# Reshaping a helical minibinder against a bacterial SnoaL-like protein

The target, a bacterial SnoaL-like domain-containing protein, has this sequence: MVDIVASVLDAINARDERAFVACFVSDGAIVDGDDRFAGARQLRLWFDTEVRRPNAVVSMLARSRSDDVDVLTWEWDCRSFHDERVQFCTLALVSTRRDLVASIEFRAARSWPSDPLRPRPLDGWLEDPL

The starting binder, 85 residues long, has this sequence: MDELRKIYEKIRRFKDKFESPEEILEFLQEMAEELKPVVPPKYADFLEAQAELIEEAKNNKSMLRALYDTLERLVAVILRREEEQ

Here is the predicted structure of the unmutated complex.
């Protein structure tokens, strides 16, 4: 079995949304500040907003474990946000179930690069015009 | 100039010497305060988030140990990057 945390990072860096979602259990979630993205549809929204739009690249600087939770440091390099390159580190708490990600909780004082048009996960999708 | 290296050596010297959650908590709180003025700004949000989790984990030795381990590794990475510049 490949390390599922490494698989998440690989999927992000490859822009492989299907592989990214496949890393999670069916009710798997990302918690990002006050926002929760649960299930495949909301995980795809998070991926589009936080990985594709800012053209993000991630690397894992540190990894430790407490009981069944991985305690990680991730470095984000957001290369195309408002014509600016933004770098920051997050603490990530990863829980697994049946060798898949049950949750990733990001702990950072600042959220991801700000985007005032960013949709909220519970308030709906961006809908493309027909 | 050498403040980051001194902090790193302090962190390394106390590895595996803690017996209680209180000892780990106090050490981590001290190190977070000492690191804030000496690390590059892109690590500031991490240190603040870690300080919050340290407090949340004050009675959880296993989590405090994990936070210690991730801090030690991060400081080692920062120190190596600063020496390469």
């Amino acid at each position: 079995m490949v390390d599922i945390v490494a698989s998440v990072l690989d999927a992000i860096n490859a822009r492989d949304e299907r592989a990214f979602v496949a890393c999670f259990v069916s009710d798997g979630a990302i918690v990002d500040g006050d926002d929760r993205f649960a299930g495949a549809r909301q995980l795809r929204l998070w991926f589009d907003t936080e990985v594709r739009r800012p053209n993000a690249v991630v690397s894992m600087l540190a990894r430790s474990r407490s009981d069944d939770v991985d305690v990680l440091t991730w470095e984000w390099d957001c290369r195309s946000f408002h014509d600016e390159r933004v770098q920051f580190c997050t603490l990530a708490l990863v829980s697994t179930r049946r060798d898949l990600v049950a949750s990733i909780e990001f702990r950072a004082a600042r959220s991801w690069p700000s985007d005032p048009l960013r949709p909220r996960p519970l308030d709906g999708w961006l809908e493309d015009p027909l | 100039m050498d403040e980051l290296r001194k902090i790193y050596e302090k962190i390394r010297r106390f590895k595996d010497k803690f017996e209680s959650p209180e000892e780990i908590l106090e050490f981590l709180q001290e190190m977070a305060e000492e690191l804030k003025p000496v690390v590059p700004p892109k690590y500031a949000d991490f240190l603040e988030a870690q300080a919050e989790l340290i407090e949340e984990a004050k009675n959880n030795k296993s989590m405090l140990r994990a936070l210690y381990d991730t801090l030690e590794r991060l400081v080692a990475v920062i120190l190596r990057r600063e020496e390469e510049q």

The site lies mainly on the target's strands, around Ala62 to Ser66, Val71 to Glu75 and Gln87 to Leu91, and extends to Arg107 and the loop after it. The binder meets it with helices 3 and 4. Below, target residues are identified as such, and all others belong to the binder.

Each mutant is built on, and compared with, the best design so far, called the template. All structures and binding effects here are computed predictions, however plausible, and none is measured.

## 1. R73W

Arg73, on helix 4, rests against the target's Ala62. With tryptophan there, the binder is predicted to be looser than the template, so the mutant is dropped. Trp73 still meets the target's Ala62, but elsewhere Lys42 loses its salt bridge to the target's Glu75. The bulky ring may nudge the binder out of position.

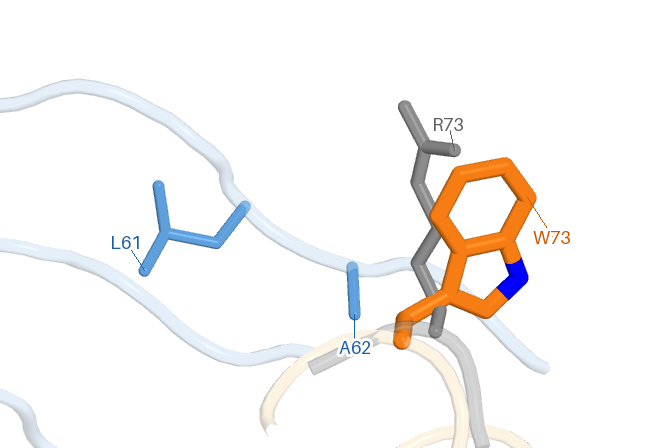
R73W beside the target's Leu61 and Ala62, with the old side chain in gray, the new one in orange and target residues in blue. These views use one predicted model apiece and draw its polar contacts as dashes; some don't hold up in repeat predictions, and the text doesn't count them.

## 2. A66V

Ala66, on helix 4, sits against the target's Val71. A66V leaves the predicted hold much looser and is discarded. The mutant has no reliably modelled placement on the target. Probably the helix lies too close to the strands here to admit a branched side chain.

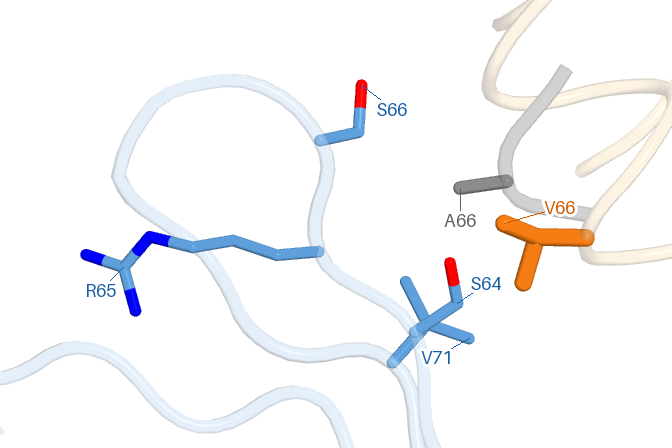
A66V near the target's Ser64, Arg65, Ser66 and Val71.

## 3. A49S

Ala49, on helix 3, touches the target's Arg107 and Ala108. What A49S does to predicted binding is strengthen it, and this mutant becomes the template.

Ser49 lies against the target's Ala108 and Ala109. Further along the helix, Lys42 gains a hydrogen bond to the target's Gln87, and Tyr43 gains one to the target's Glu75. The small polar side chain may suit the loop and let the helix settle so that these bonds form.

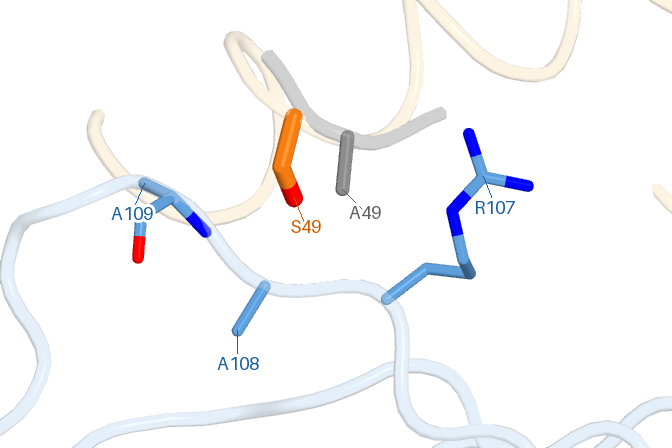
A49S with the target's Arg107, Ala108 and Ala109.

## 4. F46R/L67G

Phe46, on helix 3, nestles among the target's Thr73, Cys89, Thr90 and Leu91, while Leu67, on helix 4, grazes the target's Val71 and Leu91. The mutant is expected to be far looser than the template and is dropped. Its position on the target is uncertain. Arginine brings charge to a largely nonpolar patch, and glycine tends to destabilize helices, so either could be responsible.

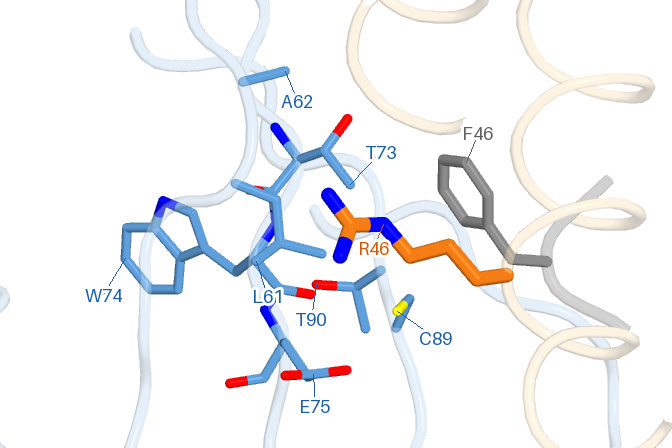
F46R, overlaid on the template's pose, near the target's Thr73, Glu75, Cys89 and Thr90.

## 5. S49I/T70S

Ser49 touches the target's Ala108 and Ala109, and Thr70, on helix 4, touches the target's Ala62 and Val71. The pair greatly loosens the modelled hold, and the template stays.

Ile49 extends its reach to the target's Leu91 and Arg107, and Ser70 hydrogen-bonds to the target's Thr73. The bond to the target's Ser64 passes from Asp69 to the backbone of Ala66, and Lys42 stops packing against the target's Gln87. The new contacts seem to come at the cost of the overall fit.

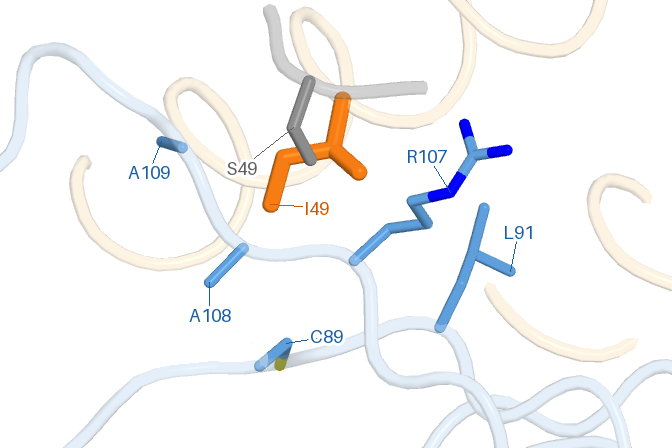
S49I among the target's Cys89, Leu91, Arg107, Ala108 and Ala109.

## 6. F46D

This substitution replaces only the ring that covers the target's Thr73, Cys89, Thr90 and Leu91. Its predicted effect is to weaken binding severely, and it is rejected. No dependable arrangement of the complex emerges. Aspartate is short and charged, so it would likely leave the patch unfilled and be costly to shield from water.

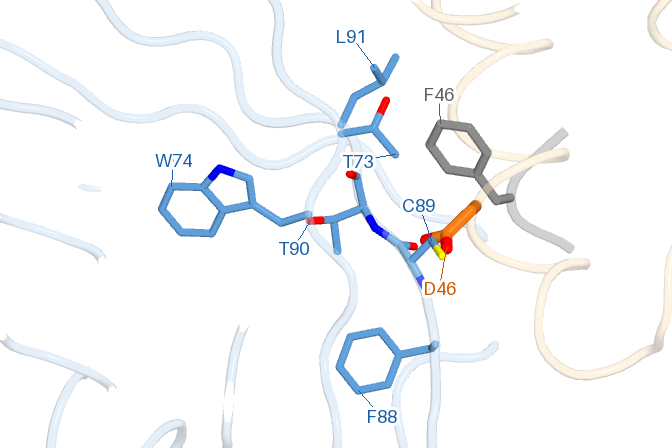
F46D, overlaid on the template's pose, near the target's Thr73, Cys89, Thr90 and Leu91.

## 7. S62N/M63E

On helix 4, the Ser62 side chain and the Met63 backbone hydrogen-bond to the target's Ser66, and Met63 also leans on the target's Ser66 and Val71. The computed binding is much looser than the template's, so neither substitution is kept. The mutant cannot be placed with confidence. Asparagine may spoil the bond geometry, or glutamate may be a poor partner for the nonpolar valine.

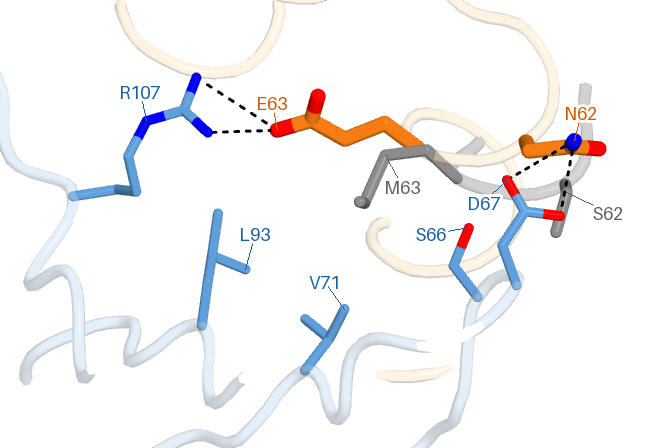
S62N/M63E near the target's Ser66, Asp67 and Val71.

## 8. Y43F/L74Y

Tyr43, on helix 3, hydrogen-bonds to the target's Glu75 and rests on the target's Cys89. Leu74, on helix 4, just brushes the target's Leu61. Y43F/L74Y leaves the predicted grip far looser and is set aside. Its binding mode is unresolved. Phenylalanine lacks the hydroxyl needed for the bond, and tyrosine may crowd position 74, but these effects cannot be separated.

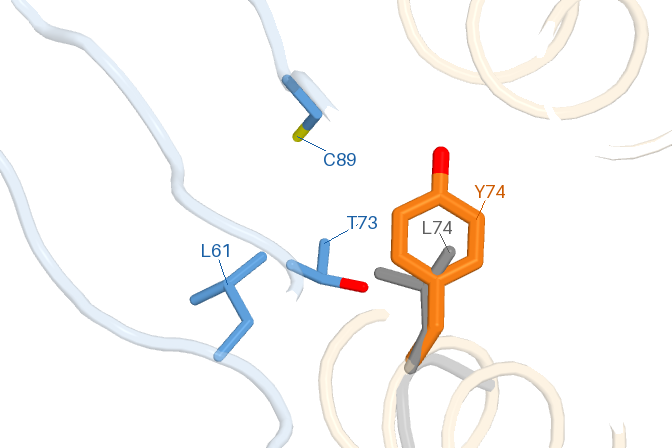
L74Y near the target's Leu61, Thr73 and Cys89.

## 9. F46L

Leucine, also nonpolar, replaces the phenylalanine lying on the target's Thr73, Cys89, Thr90 and Leu91. What this does to predicted binding is weaken it sharply, so Phe46 stays.

Leu46 reaches the same residues, but Lys42 and Tyr43 lose their hydrogen bonds to the target's Gln87 and Glu75. New bonds, from Ser49 to the backbone of the target's Arg107 and from the Ala66 backbone to the target's Ser64, do not compensate. Greasiness alone seems insufficient: the flat ring may set how the helix sits.

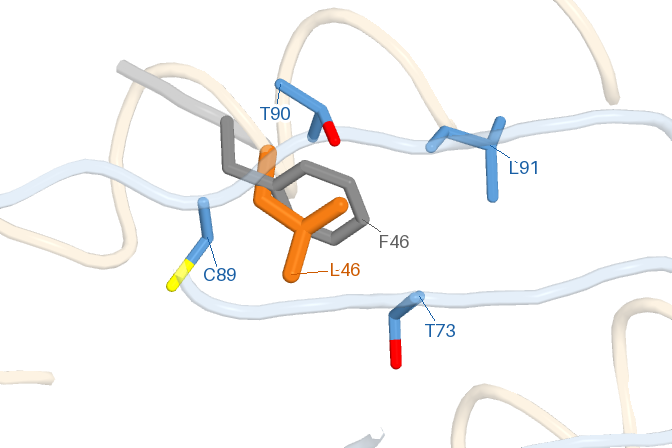
F46L against the target's Thr73, Cys89, Thr90 and Leu91.

## 10. P41Q/L53A

Both positions are on helix 3, where Pro41 has no lasting target contact and Leu53 presses on the target's Leu91. The mutant is predicted to bind more tightly and becomes the template.

Gln41 also stays clear of the target. Ala53 only skims the target's Leu91 and Arg107, while Leu67 now packs against that leucine. Trimming position 53 may let helix 4 come closer, though replacing the proline could also help through the binder's backbone.

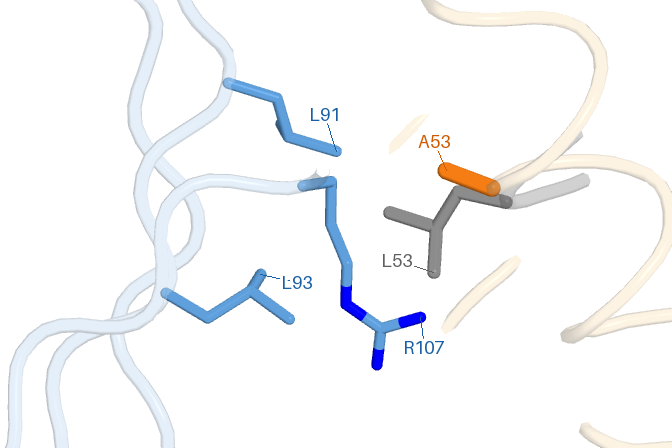
L53A beside the target's Leu91, Leu93 and Arg107.

## 11. S49H/E56K

Ser49 now touches the target's Ala109, and Glu56, on the same helix, forms a salt bridge with the target's Arg107. These substitutions leave the modelled hold looser and are not kept. His49 meets the target's Ala108, while Lys56 puts a positive charge near the target's Arg107. Trading attraction for repulsion is a likely cause, though the bulkier histidine may contribute.

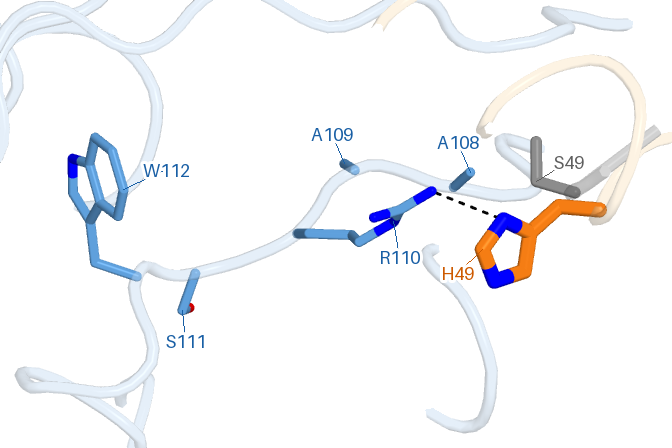
S49H by the target's Ala108, Ala109, Arg110 and Trp112.

## 12. F46W/T70S

Phe46 covers the target's Thr73, Cys89, Thr90 and Leu91, and Thr70 contacts the target's Ala62 and Val71. The computed effect is a large weakening of binding, and the template stands. The mutant finds no convincing seat on the target. Tryptophan may be too large for the patch, while serine gives up threonine's methyl group.

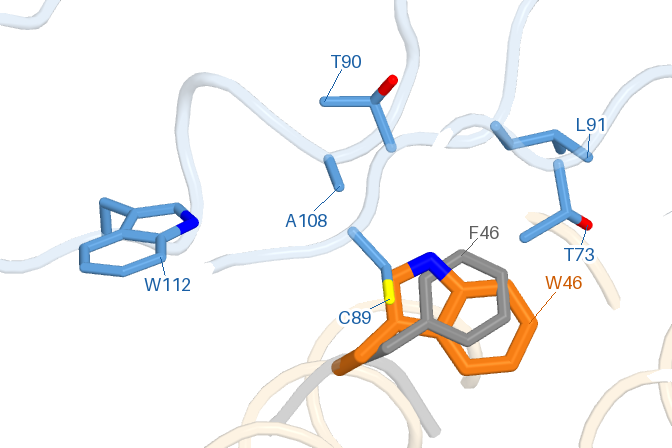
F46W near the target's Thr73, Cys89, Thr90, Leu91 and Trp112.

## 13. K42L/S49A

Lys42, on helix 3, makes a salt bridge to the target's Glu75 and a hydrogen bond to the target's Gln87. Ser49 adjoins the target's Ala109. The mutant is expected to be far looser than the template and is dropped.

Leu42 only grazes the target's Glu75, Gln87 and Cys89, and Ala49 returns to the target's Arg107 and Ala108. Leucine cannot make lysine's polar bonds, and S49A undoes an earlier gain, so both probably matter.

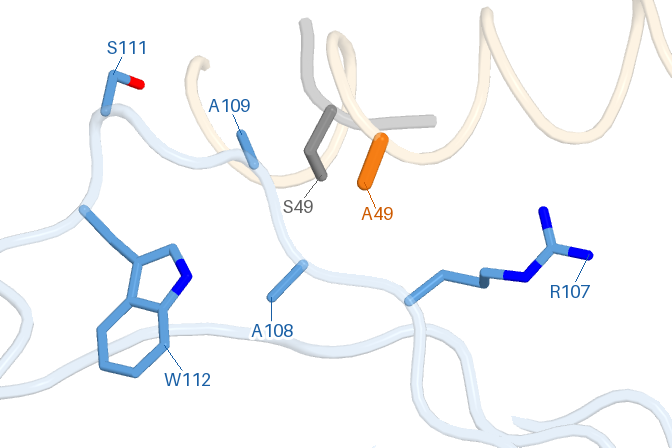
S49A with the target's Arg107, Ala108 and Ala109.

## 14. F46W/E52R

Phe46 again starts on the target's Thr73, Cys89, Thr90 and Leu91, while Glu52, on helix 3, has no persistent partner on the target. The pair leaves the predicted hold much looser and is rejected. Trp46 retains only the target's Cys89, and Arg52 finds no steady partner. An oversized ring is the likelier cause, although tryptophan is not tested alone.

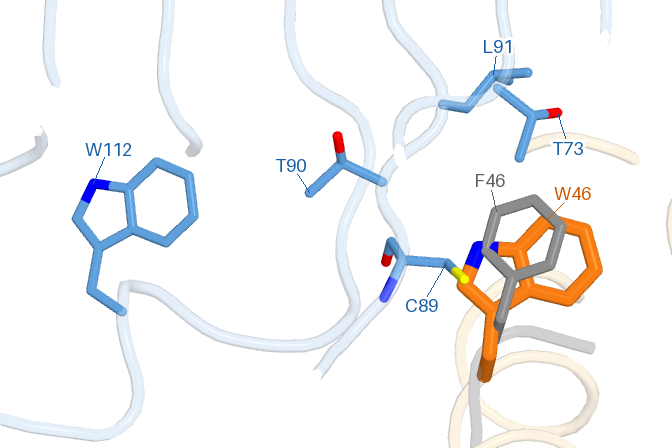
F46W among the target's Thr73, Cys89, Thr90, Leu91 and Trp112.

## 15. D69R/V77M

On helix 4, Asp69 touches and hydrogen-bonds to the target's Ser64, and Val77 lightly meets the target's Leu61. What the pair does to modelled binding is weaken it greatly, so the template is unchanged.

Arg69 still touches the target's Ser64, but the Ala66 backbone takes over the bond. Met77 packs against the target's Leu61. Losing the aspartate's bond, or adding positive charge near the target's Arg63 and Arg65, may outweigh that packing.

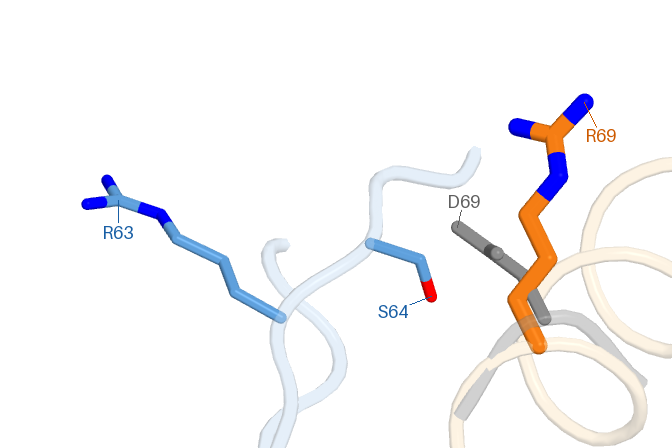
D69R beside the target's Arg63 and Ser64.

## 16. V77A/R81P

Val77 brushes the target's Leu61, and Arg81, late in helix 4, forms a salt bridge with the target's Glu75. The mutant is predicted to be far looser and is discarded.

Neither new residue keeps a steady target contact. Ser49 leaves the target's Ala109, although Glu52 gains a salt bridge to the target's Arg110. Proline is the natural suspect, since it removes a charge pair and tends to break helices.

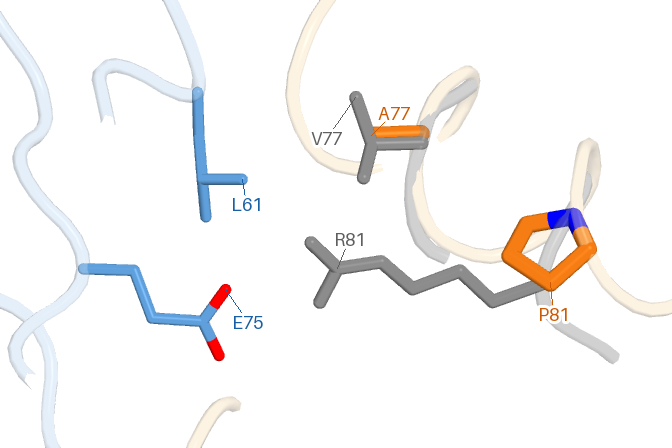
V77A/R81P near the target's Leu61 and Glu75.

## 17. K10E/R73Q

Lys10, on helix 1, has no regular contact with the target, and Arg73 rests on the target's Ala62. K10E/R73Q leaves the predicted hold tighter, giving a new template.

Gln73 keeps that contact and adds a hydrogen bond to the backbone of the target's Arg63, while Glu10 stays off the interface. A slim, neutral amide plausibly suits this strand better than arginine or tryptophan. Both substitutions also reduce positive charge, which may help at an arginine-rich site, so the credit cannot be divided.

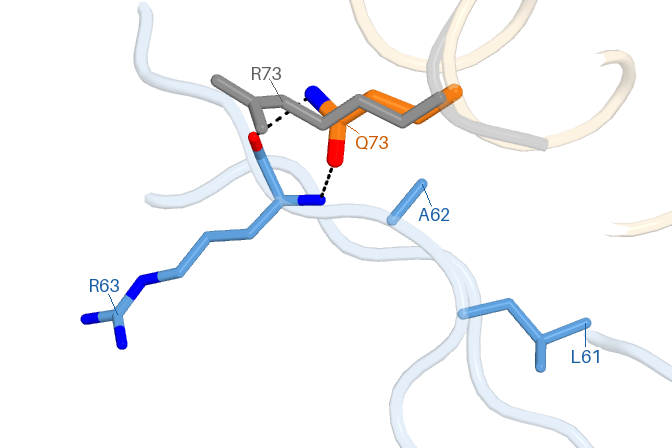
R73Q with the target's Leu61, Ala62 and Arg63.

## 18. A53V/V77A

Ala53 skims the target's Leu91 and Arg107, and Val77 grazes the target's Leu61. What the pair does to computed binding is leave it about as is, and the template is retained.

Val53 packs more fully on the same partners, Ala77 stays in light contact, and Gln50 gains a hydrogen bond to the backbone of the target's Arg107. The added contacts bring no evident gain. Since V77A is tolerated here, R81P looks more likely to explain mutant 16.

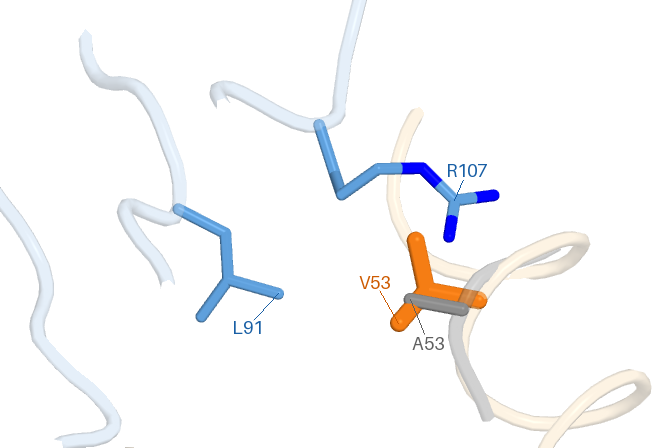
A53V beside the target's Leu91 and Arg107.

## 19. D2E/D45E

Asp2, on helix 1, has no steady target contact. Neither now does Asp45, on helix 3, which initially paired with the target's Arg110. The mutant is predicted to be on par with the template and is not adopted. Glu2 stays off the target, and Glu45 only just reaches the target's Glu127. Lengthening peripheral side chains without changing their charge seems to matter little.

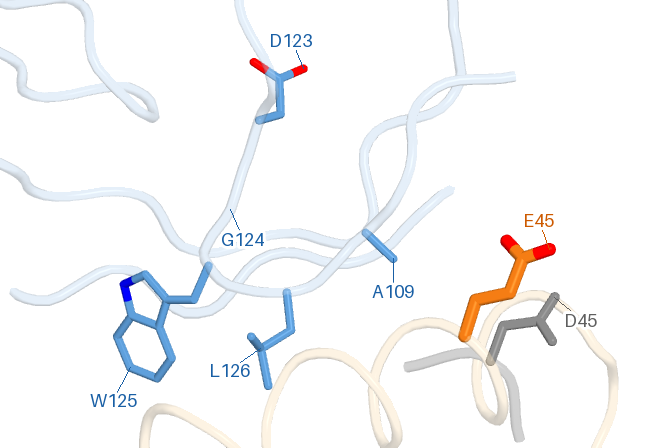
D45E near the target's Ala109, Asp123, Trp125 and Leu126.

## The resulting design

The best design is mutant 17, which carries K10E/P41Q/A49S/L53A/R73Q. It has a confidently modelled interface and is predicted to bind far better than the starting binder.

Its sequence is: MDELRKIYEEIRRFKDKFESPEEILEFLQEMAEELKPVVPQKYADFLESQAEAIEEAKNNKSMLRALYDTLEQLVAVILRREEEQ

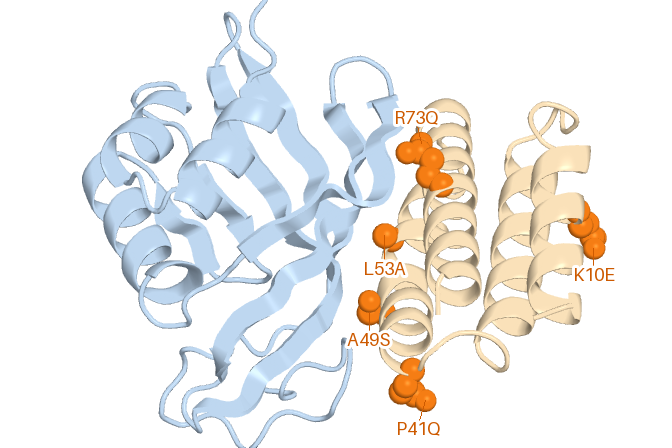
The whole final complex, with the target in pale blue, the binder in pale orange and the side chains that differ from the start as orange spheres.

## What this target wants

The predictions favor phenylalanine at position 46, over the target's Thr73, Cys89, Thr90 and Leu91. Leucine and aspartate each fare badly alone, as do the pairs containing arginine or tryptophan. They also favor small residues at close approaches: alanine at 66 against the target's Val71, and serine at 49 by the target's Ala108. Position 53 appears to accept alanine or valine.

The favored design surrounds this core with complementary polar groups. Lys42, Tyr43 and Arg81 engage the target's Glu75, Glu56 pairs with the target's Arg107, and Ser62, Asp69 and Gln73 hydrogen-bond along the strand from the target's Arg63 to Ser66. Met63, Leu67 and Thr70 supply nonpolar packing on the target's Val71 and Leu91. Support for these choices is less direct, because it comes from paired substitutions.

The predictions argue against extra bulk at 46, 49, 66 or 73, positive charge at 56 or 69, and proline or glycine within helix 4. They favor added contacts only where the seating of both helices is preserved.